# An antibody Fv against a strand and its flanking helices in an SDR oxidoreductase

The binder covers an exposed strand and the helices on either side of it, one bearing acidic residues and the other lysines. This surface belongs to an SDR family NAD(P)-dependent oxidoreductase from Bacillota, and the sequence may represent only one domain. All structures and effects on binding described here are computed rather than measured.

Target: MKNILITGAANGIGYYLARQLLSEGYNVTVLDLKTDNLSSLCEEYDSLFSLTCDVRDLKQMEICVSKSVKKYGSIDCAVHNA

Starting Fv: VH: QVQLVQSGAEVKKPGSSVKVSCKASGGTFRALDISWVRQAPGQGLEWMGWISIAEGETNYAQKFQGRVIITADESSNTAYMELNSLKSEDTAVYYCAKIPSNQYDVKLNPIFIYFNIWGQGTMVTVSS VL: DIVLTQTPLSLPVSLGDQASISCRSSQSLLHSNGNNNLHWYLQKPGQSPKLLIYKASTRASGVPDRFSGSGSGTDFTLKISRVEAEDLGVYFCSQSVHNGPVTFGAGTKLELK

Co-folded model of the target and the binder:
Amino acid sequence: MKNILITGAANGIGYYLARQLLSEGYNVTVLDLKTDNLSSLCEEYDSLFSLTCDVRDLKQMEICVSKSVKKYGSIDCAVHNA
Amino acid sequence: QVQLVQSGAEVKKPGSSVKVSCKASGGTFRALDISWVRQAPGQGLEWMGWISIAEGETNYAQKFQGRVIITADESSNTAYMELNSLKSEDTAVYYCAKIPSNQYDVKLNPIFIYFNIWGQGTMVTVSS
Amino acid sequence: DIVLTQTPLSLPVSLGDQASISCRSSQSLLHSNGNNNLHWYLQKPGQSPKLLIYKASTRASGVPDRFSGSGSGTDFTLKISRVEAEDLGVYFCSQSVHNGPVTFGAGTKLELK
């Protein structure tokens, strides 16, 4: 099962990419400063993992990536949309 | 869609233990967070604790600390709740339930805990 | 622990009535992100609880729009605009304040007159 990481997916193009990937059966990890807009998507898809993360903070980024890998396995694709 | 199916009803004597199973299907098991909630006959709901399967971490309500053990087995996609030193007041329906893929803070604590999928419940009767 | 007080404990109705159920918290349930940690469940006779409303006002998937939740901080309301037979059962509120145990209200039984 592929693990897709997307930054900046709480709205706009990143959100629609995340929704499309979830509908196709991928595991998706979203990193964003604000993730409230993802609440209903998280309720709809158990394969969505959303983390409040400041991607400019390297230590936060390392922790969030580590938690994604722990949950879904190695990251197959990363989309930087911040 | 995730589904949770629990083991059958049990009758136990005081002082014994019970281990209730909760088999998950329709999702990625290691990604689930599973809670256990009980309901005594004619009573309300009482949260017992939960497990983060990916982290292997548990959190127990203080009332049950020392008597409850929550575990998960990835090979069978099954979570377990074991309650020891049973008393008559432990007679209840025991539910497993999951939280949705929720928003998490940087420490990976769920920001909100609500249960979107529940097992069918397991009646445990403790009688002498 | 945070205490949730539901009123009324029993709510007799006729089909088609509007129903209103209150949940009051001993402490604010408002998270710093602006969302309220208050959720509603329905338990029909002989069934497990089913999520209706989360974060005070958001309907769970598949829940009819006759159900609505409102409130903030300590005072919350669940409304049913037109009660149907399938709505009968016990309604529970719950809270999930960060670092505390999950707790539930005692329940409100919605039943026919």

Binder residues carry the prefix H: (heavy) or L: (light), target residues have none, and numbering is sequential along each chain. Each variant is built on and compared with the template, the best design so far.

## The lysine edge and the central strand

The first variant combines H:A31G, H:D33E and H:A54S. H:Ala31 rests against Lys71 and Tyr72, H:Ala54 meets Lys71, and H:Asp33 grazes it. The set is predicted to be neutral, so the template stays. The glycine loses the packing but keeps a backbone hydrogen bond to Lys71, and the other positions retain their contacts, suggesting some tolerance here.

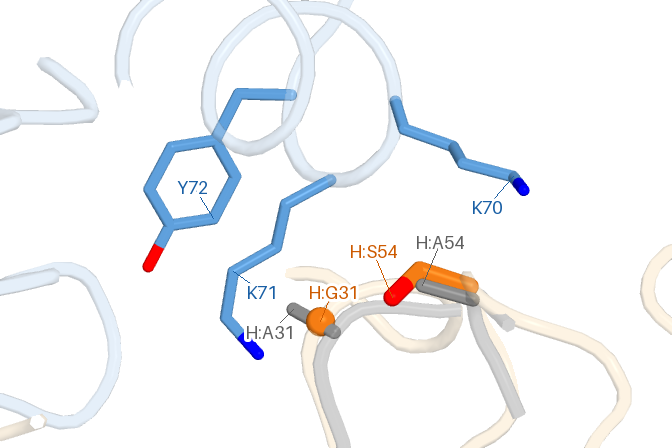
H:A31G and H:A54S beside Lys70, Lys71 and Tyr72, with old side chains gray, new ones orange and target residues blue. Throughout, dashed lines are the polar contacts of just the one model drawn; the text follows the consensus of the predictions, so the two can differ.

Next come H:R30E, H:Y104T and H:I111T. H:Arg30 hydrogen-bonds to the Lys70 backbone, and H:Ile111 brushes Thr52. H:Tyr104 lies over Phe49 and Leu51 while its main chain pairs with Ser50 and Thr52. Predicted affinity decreases sharply, and the variant is dropped. No reliable pose emerges, so lost aromatic cover over the strand is only one possible cause.

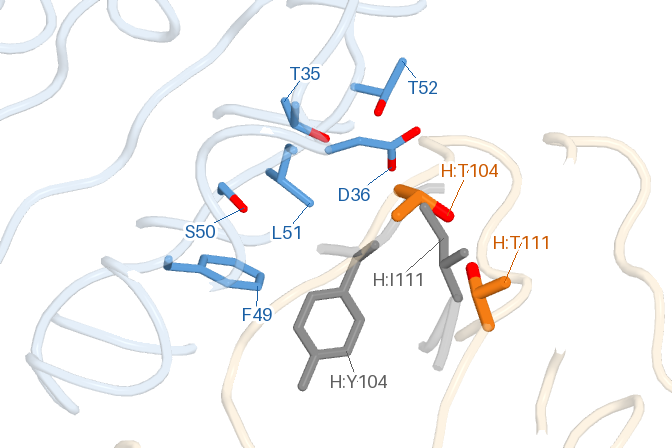
H:Y104T and H:I111T with Thr35, Asp36 and Phe49 through Thr52.

H:N102I and L:Y54V replace an asparagine that skims Cys42 and Ser50 and a tyrosine that leans on Glu43. Predicted affinity is essentially unchanged, and the template stands. Both new residues make only glancing contact, so neither position seems to contribute much at this stage.

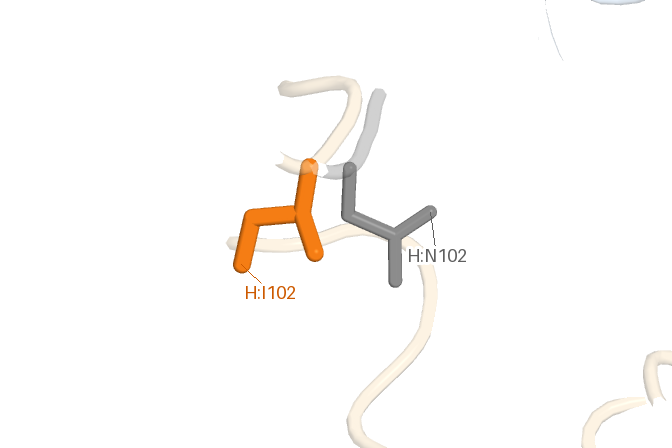
H:N102I, with no target residue near enough to be drawn.

## The CDR3 loops and the Asp36 rim

H:P110F and L:P101S remove prolines that have no steady contact with the target. This variant outperforms the template in silico and replaces it. Neither new residue engages the target, but H:Val106 now reaches Ile63 and L:Tyr54 bonds to the Ser39 backbone. The loops may settle differently without the prolines.

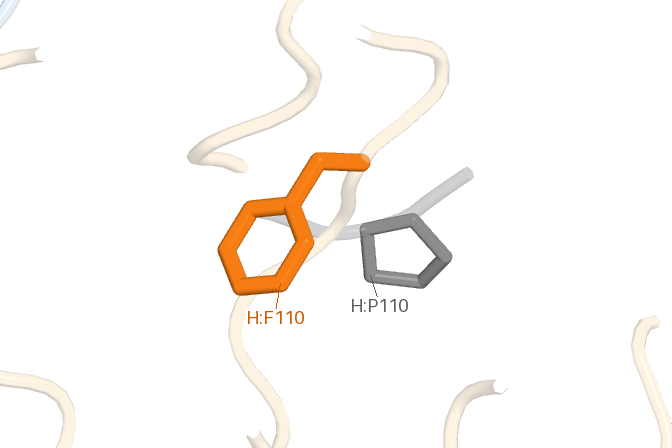
H:P110F, with the old binder laid onto the new pose and no target residue near enough to be drawn.

Of the residues changed by H:I99L, L:N35Y and L:V97L, only L:Asn35 engages the target, hydrogen-bonding to Asp36. The result is a better predicted binder and the new template. L:Tyr35 keeps that bond and adds packing on Asp36, while H:Asn102 gains bonds to the Tyr45 and Leu48 backbones. These gains may outweigh losses that include a salt bridge from H:Asp33 to Lys71, though no single swap can be credited.

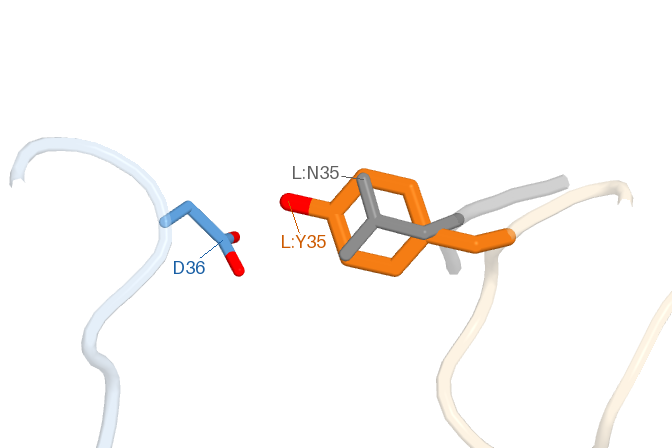
L:N35Y beside Asp36.

## CDR-H3 along the strand

H:Asn102 now bonds to the backbones of Cys42, Tyr45 and Leu48, H:Tyr104 lies against Leu51 and Lys67, and L:Ala60 grazes Glu43. Swapping them with H:N102I, H:Y104Q and L:A60N is predicted to be strongly deleterious, and the template is kept. The glutamine preserves the strand pairing and bonds to Lys67, but the isoleucine hardly reaches the target. It was tolerated earlier, so any cost now may reflect the asparagine's newly formed bonds.

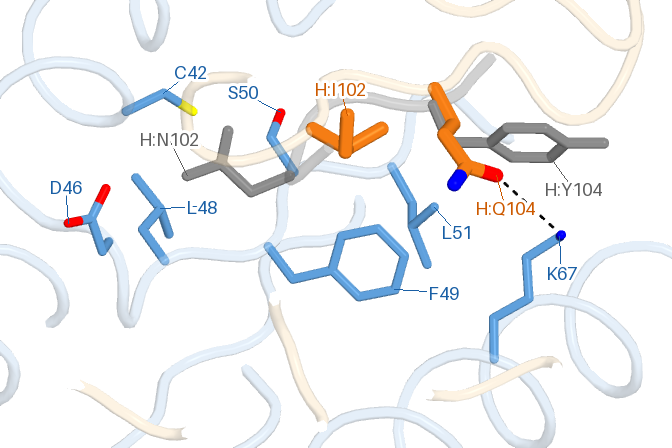
H:Y104Q and H:N102I with Cys42, Asp46, Leu48 through Leu51, and Lys67.

H:N102L and H:Y104E replace the same backbone-binding asparagine and strand-covering tyrosine. The variant underperforms by a wide margin in silico and is set aside. Both positions still pair with the strand, and H:Glu104 forms a salt bridge to Lys67. That apparently cannot offset losing the ring, the amide's hydrogen bonds and the bridge from H:Glu55 to Lys70.

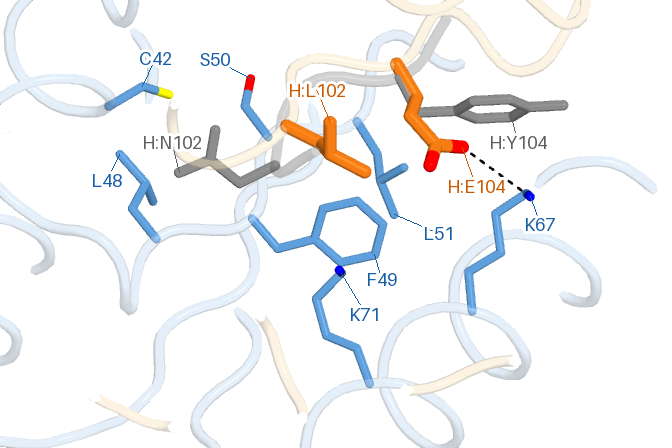
H:Y104E and H:N102L with Cys42, Leu48 through Leu51, Lys67 and Lys71.

H:Y104L changes that tyrosine alongside H:V106A, where the valine pairs with Thr52 and nestles among Cys53, Gln60, Ile63 and Cys64. This is expected to be a weaker binder and is not kept. The leucine still covers Phe49 and Leu51, but the alanine only brushes Thr52, and H:Asn102 loses its hold on Cys42 and Tyr45. Vacating the valine's niche probably contributes.

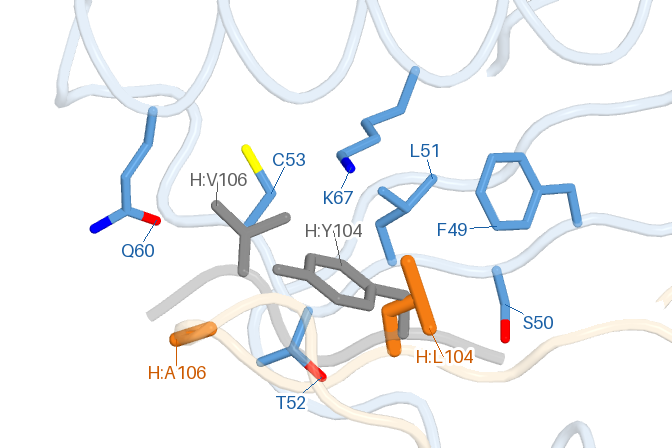
H:Y104L and H:V106A with Phe49 through Cys53, Gln60 and Lys67.

With H:V106L and L:Y54F, the valine in that niche grows and a tyrosine hydrogen-bonded to Glu43 loses its hydroxyl. Predicted affinity decreases, leaving the template in place. The leucine no longer touches Cys64, and the phenylalanine lies against Ser39 and Glu43 without the bond. Either a poorer fit or the missing hydroxyl could be responsible.

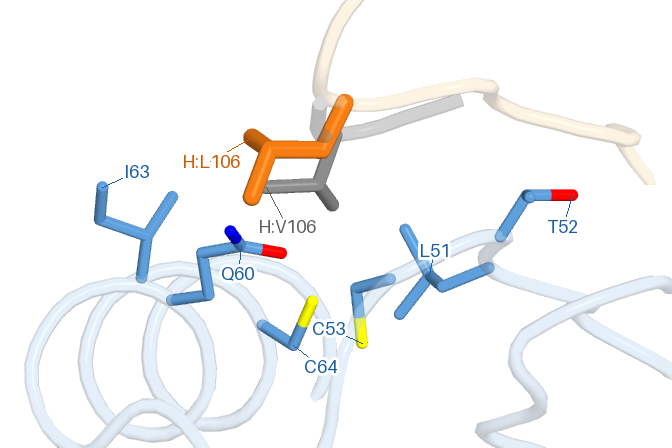
H:V106L with Leu51, Thr52, Cys53, Gln60, Ile63 and Cys64.

## The flanking helices

H:E55K, H:N102F and L:Y54F alter the glutamate bridging Lys67 and Lys70, the backbone-binding asparagine and the tyrosine on Glu43. The outcome is a far poorer predicted binder, which is discarded. Its pose is too uncertain to read, but a lysine facing lysines and a bulky ring in a polar site are both plausible liabilities.

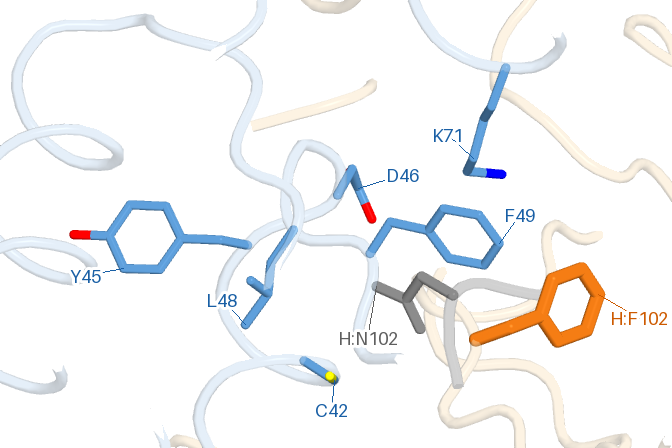
H:N102F with Cys42, Tyr45, Asp46, Leu48, Phe49 and Lys71.

H:P100F and L:N99T change residues that make no lasting contact with the target. The pair is predicted to be beneficial and is carried forward. H:Phe100 settles against Cys42 and Glu43, while L:Thr99 stays out of contact. H:Asn102 and H:Gln103 also gain bonds to the backbones of Asp46 and Thr35, respectively. The ring plausibly covers helix surface that the proline could not reach.

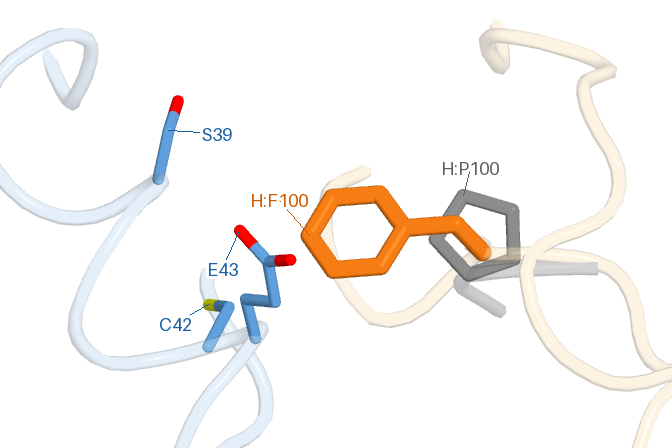
H:P100F with Ser39, Cys42 and Glu43.

H:I113R, H:N116R and L:G100D likewise start from positions without steady contacts. Predicted affinity increases, making this the template. Of the new residues only H:Arg116 engages the target, forming a salt bridge with Glu43, to which H:Tyr114 now also hydrogen-bonds. Charge complementarity is a likely reason, although the swaps are not tested separately.

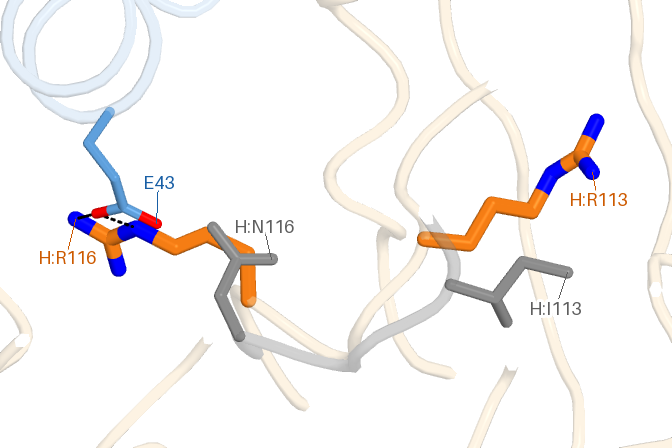
H:N116R and H:I113R with Glu43.

## The strand and its margins

H:N102S, H:Y104R and L:Y54V replace the asparagine bonded to the Tyr45, Asp46 and Leu48 backbones, the tyrosine over Phe49, Leu51 and Lys67, and the tyrosine against Glu43. This is expected to be a much weaker binder, and the template holds. The serine and valine make only faint contact, while the arginine loses the Ser50 pairing and brings positive charge near Lys71. Lost bonds and repulsion probably compound each other.

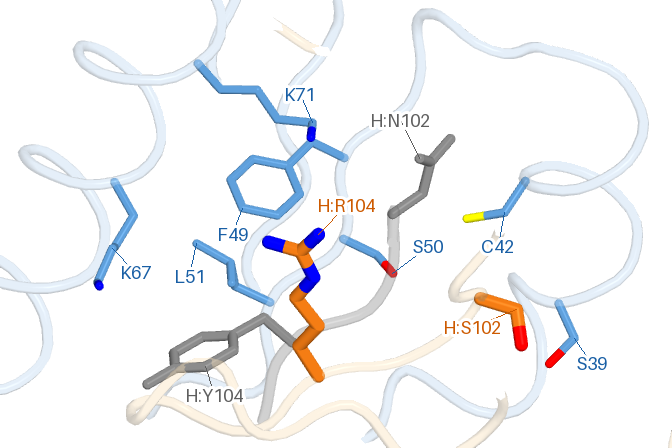
H:Y104R and H:N102S with Ser39, Cys42, Phe49 through Leu51, Lys67 and Lys71.

H:T28S and H:I117R affect a threonine hydrogen-bonded to Asn27 and an isoleucine grazing Asp46. The variant performs about as well as the template in silico and is not adopted. Neither new residue holds a contact, which suggests that the Asn27 bond is dispensable.

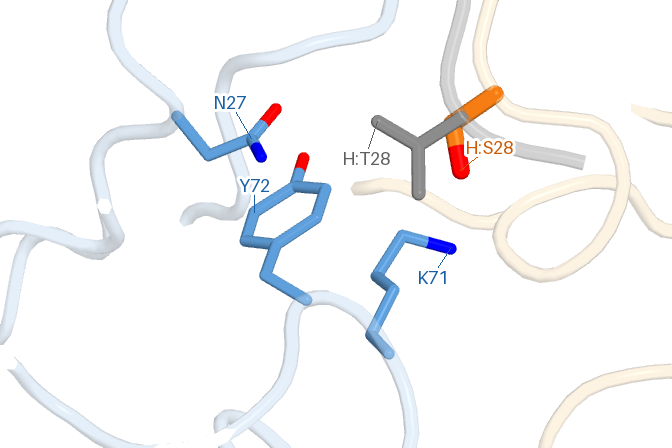
H:T28S with Asn27, Lys71 and Tyr72.

H:T28A removes the same hydroxyl, together with H:D105G, at an aspartate resting on Thr52, and L:K55G, at a lysine bonded to Ser39. The combination is predicted to be severely deleterious and is not retained. There is no dependable pose to inspect. Since the Asn27 bond seems expendable, suspicion falls on the glycines, which remove side chains and may loosen their loops.

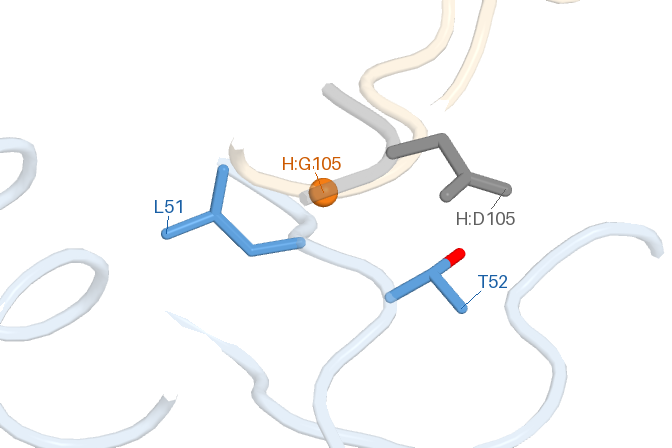
H:D105G with Leu51 and Thr52.

## The resulting interface

The best design carries H:I99L, H:P100F, H:P110F, H:I113R, H:N116R, L:N35Y, L:V97L, L:N99T, L:G100D and L:P101S. It is a far better predicted binder than the start, and its interface is modelled with confidence.

Final Fv: VH: QVQLVQSGAEVKKPGSSVKVSCKASGGTFRALDISWVRQAPGQGLEWMGWISIAEGETNYAQKFQGRVIITADESSNTAYMELNSLKSEDTAVYYCAKLFSNQYDVKLNFIFRYFRIWGQGTMVTVSS VL: DIVLTQTPLSLPVSLGDQASISCRSSQSLLHSNGYNNLHWYLQKPGQSPKLLIYKASTRASGVPDRFSGSGSGTDFTLKISRVEAEDLGVYFCSQSLHTDSVTFGAGTKLELK

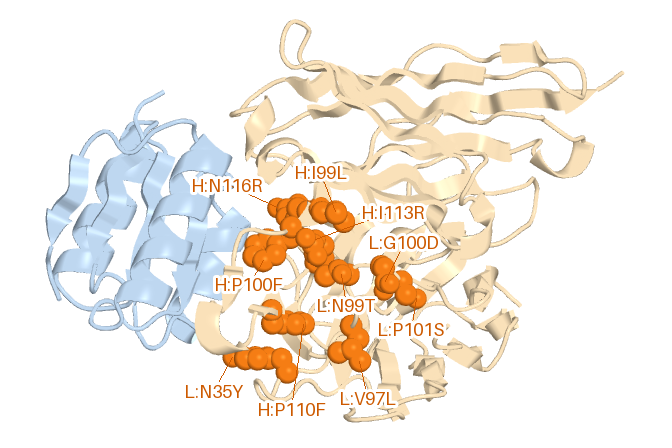
The final complex, with the target pale blue, the binder pale orange and side chains that differ from the start as orange spheres.

The predictions favor a CDR-H3 that pairs its main chain with Ser50 and Thr52. Along it they favor an amide at H:102 to bond with the Tyr45, Asp46 and Leu48 backbones, a tyrosine at H:104 over Phe49 and Leu51, and a compact valine at H:106 beside Ile63.

On the acidic side, they favor rings at H:100 and L:35 against Cys42 and Asp36, with H:Arg116 facing Glu43 and H:Lys98 facing Asp46. On the other side, H:Glu55 complements Lys67 and Lys70.

They disfavor positive charge near those lysines, loss of the H:102 amide once its bonds have formed, non-aromatic residues at H:104, and glycines at H:105 and L:55. These preferences are all inferred from swaps made in combination.